# Mutating a nanobody against an azoreductase

The target is NAD(P)H azoreductase from Mycolicibacterium smegmatis.

Target sequence: MESALQWVSLRPSAFVSNFLGMWAPQLQAGDVVAGPYATASMAPIAEHDIAAVAAHALLTDDLVGQKVPLTGPQALTNADLVDIIGGVLGRPLRYQEIPAVAVRQRFIALGFPAAFADAYIQLLAATVDKPALVTHDVEKILGRPATTFAEAVSTHRDLFAKH

Starting nanobody, numbered sequentially along the chain: EVQLVESGGGLVQAGGSLRLSCAASGFTFSDSGYYWYRQAPGKEREWVAAIIRRDIISYADSVKGRFTISRDNSKNTVYLQMNSLKPEDTAVYYCNVRVRLSDGGTDDYWGQGTQVTVSS

Structure prediction before any mutation:
Amino acid sequence: MESALQWVSLRPSAFVSNFLGMWAPQLQAGDVVAGPYATASMAPIAEHDIAAVAAHALLTDDLVGQKVPLTGPQALTNADLVDIIGGVLGRPLRYQEIPAVAVRQRFIALGFPAAFADAYIQLLAATVDKPALVTHDVEKILGRPATTFAEAVSTHRDLFAKH
Amino acid sequence: EVQLVESGGGLVQAGGSLRLSCAASGFTFSDSGYYWYRQAPGKEREWVAAIIRRDIISYADSVKGRFTISRDNSKNTVYLQMNSLKPEDTAVYYCNVRVRLSDGGTDDYWGQGTQVTVSS
């Protein structure tokens, strides 16, 4: 996109908070997370890091005219993500792979649009057995390491407390 | 049988360094996640650092930049290099391994702990 205005295009990967919010009810109920494609890979990014890069872009000119792909620092499968939550919390958590159609029905029952469920499932299907792209733009721009998934989980421990 | 043995704790002055070791046996090392925790007297156990698989590494904010987790697969050993130690790092340090099972679950195994005391 070209215009007369100065611009920056920030292109974040999947947000850490989406995983935490999606899985919190299941982890409050028990030690099992049900979902699609255990080996699908993503590089979840902490919203705090997105916000810090956005602030940098508003306060400086060094990103003007750039398309900035922002990811978290680690390519992680769904199984990895649940293992990490378990490790940080000291809980014996398990990721249970279920068929995509069951995942779709679960999202619809929770009030999500079918198009959202389909897009999520299709995104994950495309990443099965392919390590997610990891960019280093957060670290390069901010001069500090990007927040890892484990670090983000450790600041939200109360979200997963069993009821 | 999975066994974890921590070593390398001790008394050190503030600003000093220690290296903790966690020697592991009885499981397949490549897919396991290793965690260091610590527990100070009267406080809850807290997560310190993780290394998952070979190279997925994370640190708690309180130790980031001062501590380094690493592993040597040939020795089935995980290390925690602790630099710039502070009195608030005083705790019993525990090694934990999470072993992924074929059904998607994990088993937790813990070492006995090693005391680290940092004097001011």

All structures and binding outcomes here are computed predictions, and none was measured.

1. The first variant changed R to S at position 54 in CDR2 and T to S at position 106 in CDR3. R54 had no steady contact, and T106 only grazed target D83 and L93. The pair was predicted to be tolerated, with no real gain, so the starting design remained the incumbent. S106 hydrogen-bonded to target D83, but binder R98 lost contacts with target G86 and G87, perhaps cancelling the benefit.

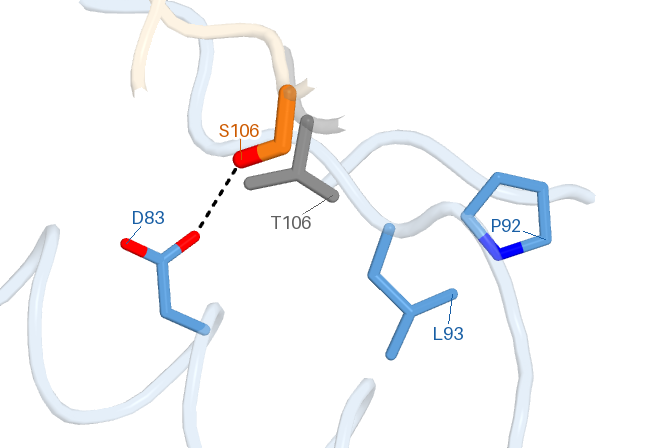
T to S at position 106 near target D83 and L93, with the old side chain gray, the new one orange and target residues blue. In every panel, a dashed line is a polar contact in that particular model; the discussion ignores those that don't recur across predictions.

2. Three CDR3 mutations came together: R to F at position 98, V to I at 99 and T to S at 106. R98 had lain against target G87 and hydrogen-bonded to the backbone of G86 and R91, while V99 and T106 touched little or nothing. The predicted loss was large, and no reliable binding arrangement emerged. Phenylalanine cannot donate arginine's hydrogen bonds, making it the likeliest cause.

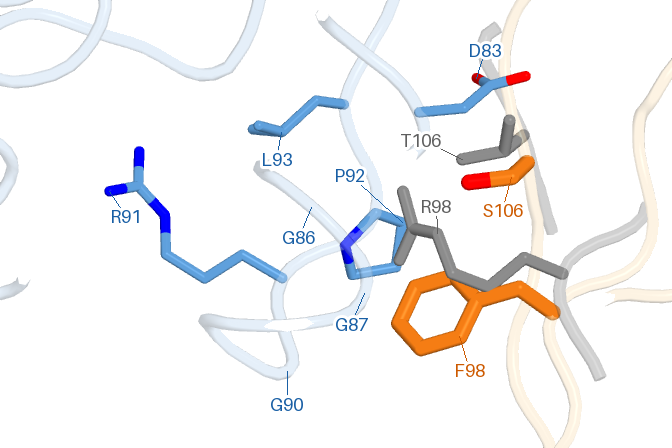
R to F at position 98 and T to S at 106, with target D83, G86, G87 and R91.

3. Next came S to D at position 58, R to S at 100 and D to G at 103. Binder S58 had hydrogen-bonded to target T148, R100 had formed salt bridges with D80 and D83, and D103 had brushed R94 and Q96. This was expected to hurt badly, and the nanobody could not be placed with confidence. Removing a positive charge and adding a negative one probably both suited this acidic surface poorly.

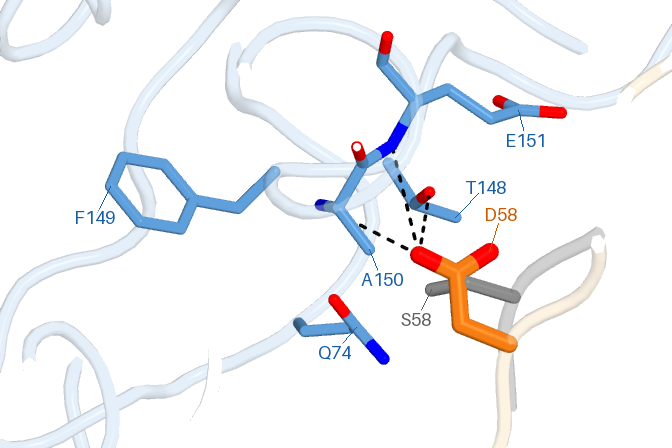
S to D at position 58, with target T148 and E151.

4. This variant changed R to Y at position 98, the residue bonded to the target's backbone, and D to S at the peripheral position 103. It was predicted to be severely damaging, with no dependable pose. Tyrosine's hydroxyl apparently could not stand in for arginine's charged guanidinium group, although the second mutation may have contributed.

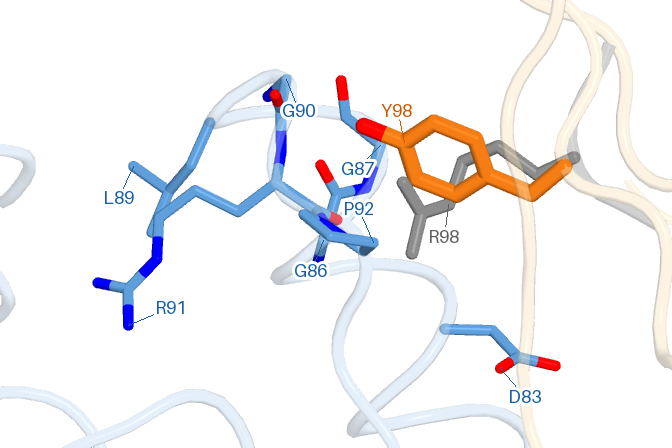
R to Y at position 98, superimposed on the incumbent's pose, with target D83, G86, G87 and R91.

5. G to N at position 33 in CDR1 was paired with Y to Q at 59 in CDR2. G33 had no steady partner, and Y59 barely reached target E151. The pair was predicted to strengthen binding and became the incumbent. N33 hydrogen-bonded to target D83, Q59 made a backbone hydrogen bond to E151, and binder R98 gained a salt bridge with D83. Better engagement of both acidic residues plausibly explained the gain.

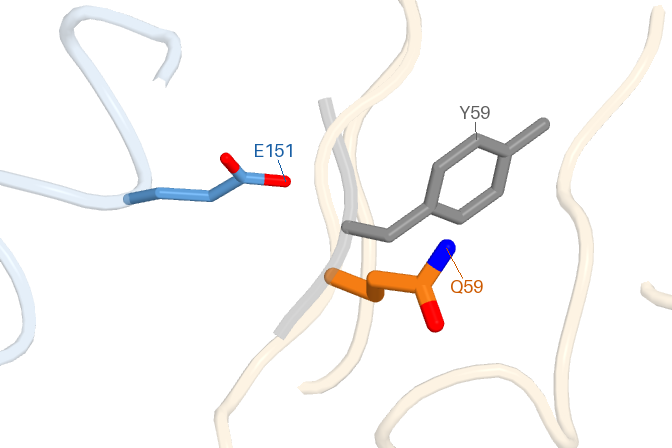
Y to Q at position 59, beside target E151.

6. S to T at position 58 came with R to N at 100. S58 had hydrogen-bonded to target T148 and rested against E151, while R100 had contacted A79 and paired with D80. The complex was predicted to be greatly destabilized, and no trustworthy pose remained. Asparagine cannot form a salt bridge, and threonine's extra methyl may have fitted poorly, but the two effects could not be separated.

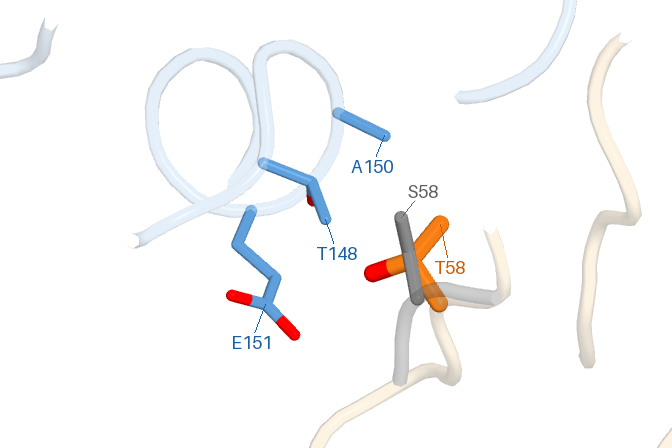
S to T at position 58, with target T148, A150 and E151.

7. The mutations here were D to G at position 55, R to F at 98 and T to S at 106. D55 had no steady contact and T106 only marginal ones, whereas R98 engaged target D83, G86, G87 and R91. A large loss was predicted, again without a credible pose. As in variant 2, suspicion fell on exchanging a charged hydrogen-bond donor for an aromatic ring.

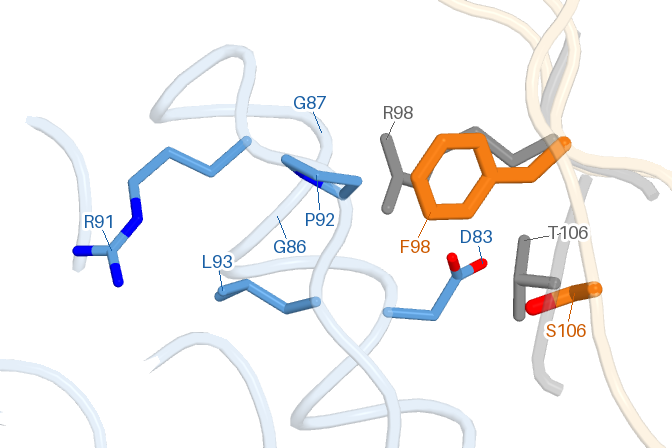
R to F at position 98 and T to S at 106, superimposed on the incumbent's pose, with target D83, G87 and R91.

8. R to S at position 54 and T to S at 106 returned, joined by D to A at 108 in CDR3. Of the old residues, only T106 even skimmed the target, at D83 and L93. The set was predicted to be advantageous, and all three were carried forward. S106 hydrogen-bonded to target D83, this time at no cost to binder R98. A108 made no steady contact, but shedding a negative charge may have helped near an acidic surface.

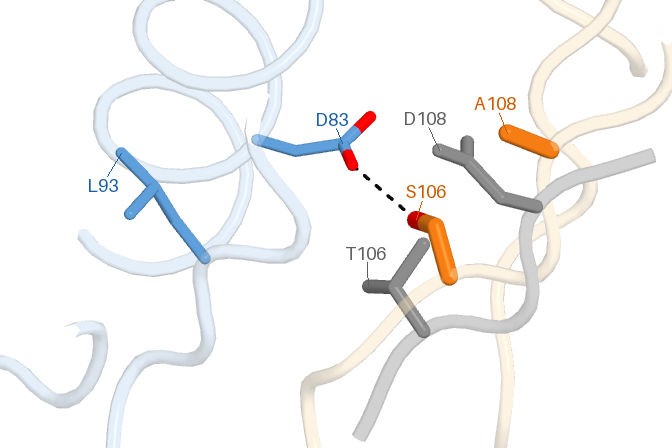
T to S at position 106 and D to A at 108, with target D83 and L93.

9. Y to T at position 35 in CDR1 accompanied R to K at 53 in CDR2. Y35 had rested on target G87, and R53 had bonded to D80 and the A75 backbone. Predicted binding was essentially unchanged, and the incumbent stayed. K53 kept the D80 salt bridge but not the A75 bond, T35 lost contact, and binder Y37 lost its hydrogen bond to target G90. A new backbone hydrogen bond between binder G104 and target Y95 may have compensated.

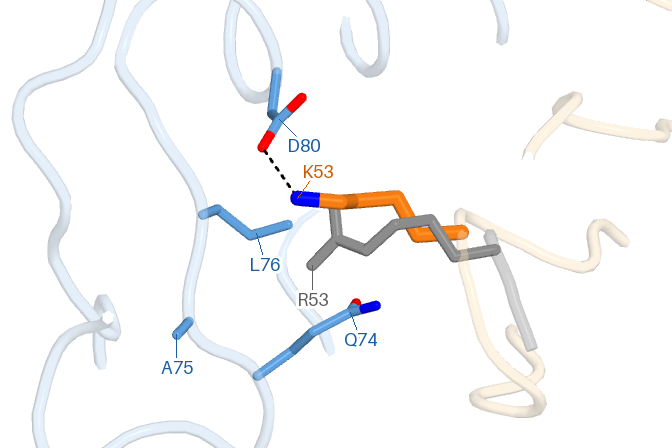
R to K at position 53, with target A75 and D80.

10. Two CDR2 residues changed, I to Y at position 52 and I to H at 57. I52 had contacted target I84 and bonded through its backbone to Q74, while I57 lay loosely near T148 and E151. Both were predicted to be tolerated but brought no advantage, and neither was kept. Y52 still covered I84, and H57 stayed marginal. Hydrogen bonds to target Q74, A75 and G90 disappeared, suggesting that these could be spared here.

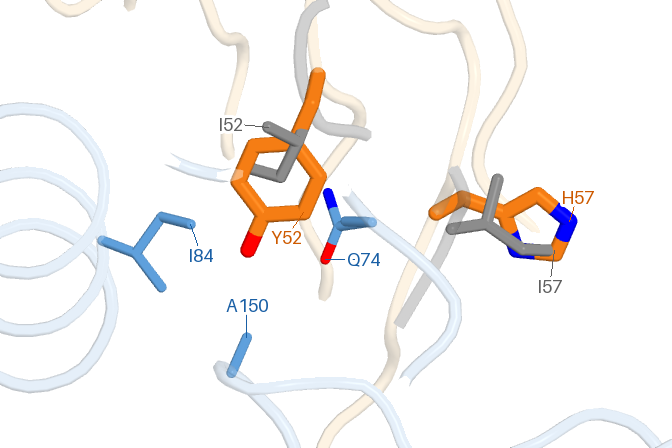
I to Y at position 52 and I to H at 57, with target Q74, I84 and A150.

11. This variant combined D to G at position 55, Q back to Y at 59 and D to R at 107 in CDR3. Only Q59 had a steady contact, its backbone bond to target E151. Binding was predicted to weaken sharply. Y59 retained that bond and binder R98 gained one to target L93, but binder I52 and R53 lost theirs to Q74 and A75. Those same losses were tolerated in variant 10, so the contacts did not explain the result.

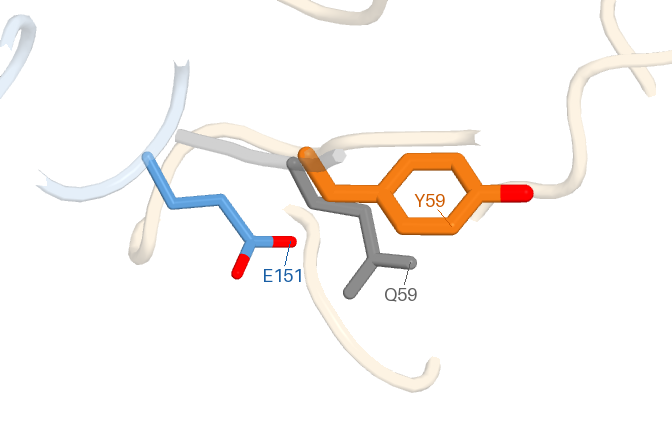
Q to Y at position 59, beside target E151.

12. Within CDR3, the mutations were R to K at position 98, G to E at 104 and G to P at 105. R98 had been held by target D83, G86, G87 and R91, while the glycines lightly touched the L93 to Y95 stretch. The combination was expected to hurt considerably. K98 only grazed its former partners, E104 made no steady contact, and P105 leaned on target R94. Binder I52 and Q59 also lost their backbone bonds. Charge alone seemed insufficient at 98, though replacing the flexible glycines may also have distorted the loop.

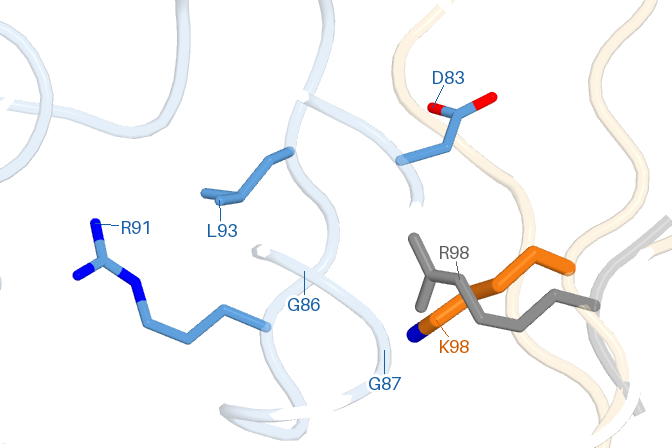
R to K at position 98, with target D83, G86, G87 and R91.

13. R to K at position 53 was combined with I to L at 56 and S to D at 106. R53 had bound target A75 and D80, I56 had rested on Q74, and S106 had hydrogen-bonded to D83. The variant was predicted to be highly damaging. K53 kept the salt bridge and L56 reached both Q74 and T148, though binder I52 lost its Q74 bond. D106 now sat close to target D83, making like-charge repulsion the most plausible cause.

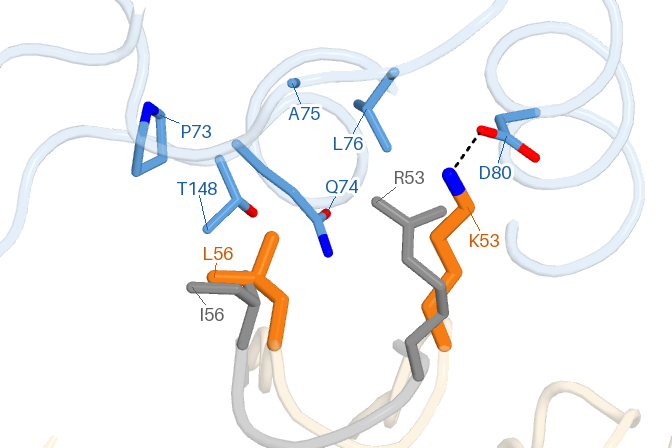
R to K at position 53 and I to L at 56, with target Q74, D80 and T148.

14. Neighbouring CDR2 residues changed, I to T at position 57 and S to T at 58. I57 had been marginal, while S58 had nestled against target T148 and E151. A steep loss was predicted. T57 brushed Q74, and T58 kept the T148 hydrogen bond but contacted A150 instead of E151. Binder Y35 and R98 gained hydrogen bonds, yet I52 and Q59 lost theirs and R98 left target G87. The branched side chain at 58 may have shifted the nanobody, consistent with variant 6.

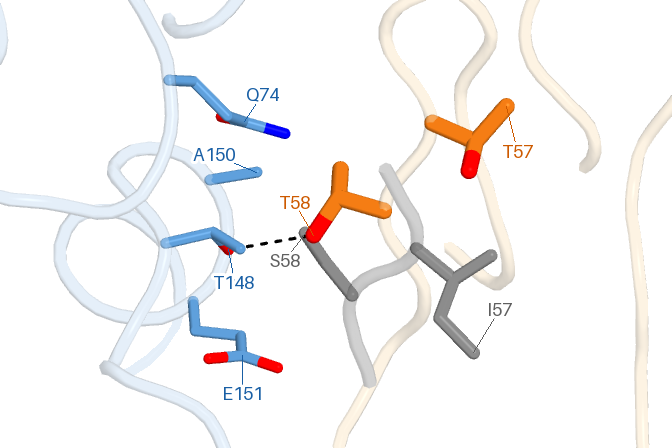
I to T at position 57 and S to T at 58, with target Q74, T148 and A150.

15. This variant changed R to K at position 53, S back to R at 54 and D to R at 107. Only R53 had steady contacts, with target A75 and D80. The set was expected to help, and it replaced the incumbent. K53 kept the D80 salt bridge, R54 and R107 found no steady partner, and binder D103 settled against target R94. Added positive charge may have suited the acidic site, but R107 also appeared in variant 11, so it was no guarantee of a gain.

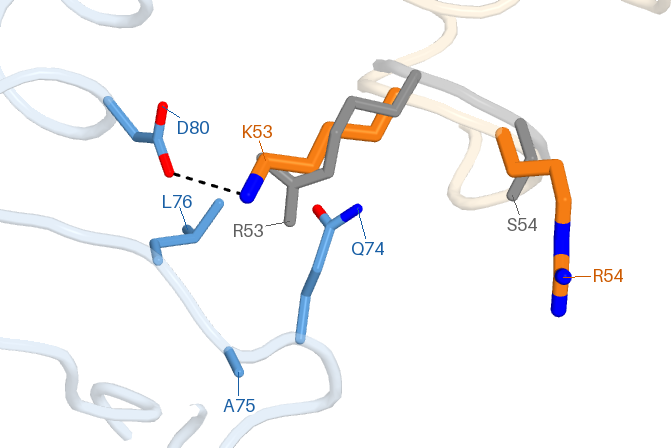
R to K at position 53 and S to R at 54, with target A75 and D80.

Variant 15 was the best overall, with a confidently modelled interface and a large predicted gain over the start. It carried N33, K53, Q59, S106, R107 and A108, with position 54 restored to arginine.

Final sequence: EVQLVESGGGLVQAGGSLRLSCAASGFTFSDSNYYWYRQAPGKEREWVAAIIKRDIISQADSVKGRFTISRDNSKNTVYLQMNSLKPEDTAVYYCNVRVRLSDGGSRAYWGQGTQVTVSS

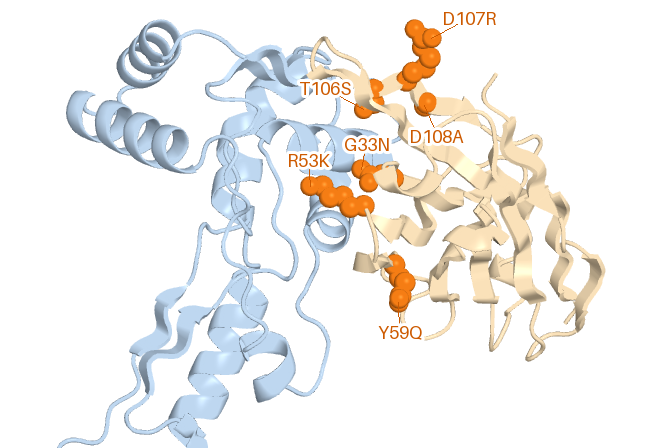
The final complex, with the target pale blue, the nanobody pale orange and side chains that differ from the start as orange spheres.

The predictions favor a binder that meets this target's acidic residues with positive charges and hydrogen-bond donors. Target D83 is served by binder N33, R98 and S106, D80 by R100 and either arginine or lysine at 53, and E151 by framework K64 and the backbone at 59. Arginine looks especially valuable at 98, where it also bonds to the target's backbone, and a small serine suits 58, against target T148. Framework W47 covers target V88, A150 and S154, Y37 bonds to the G87 backbone, and a bulky isoleucine or tyrosine at 52 covers I84.

The predictions argue against aromatics or lysine at binder position 98, neutral residues at 100, threonine or aspartate at 58, and an acid at 106. Because mutations always came in groups, these preferences are inferences from recurring patterns and chemistry.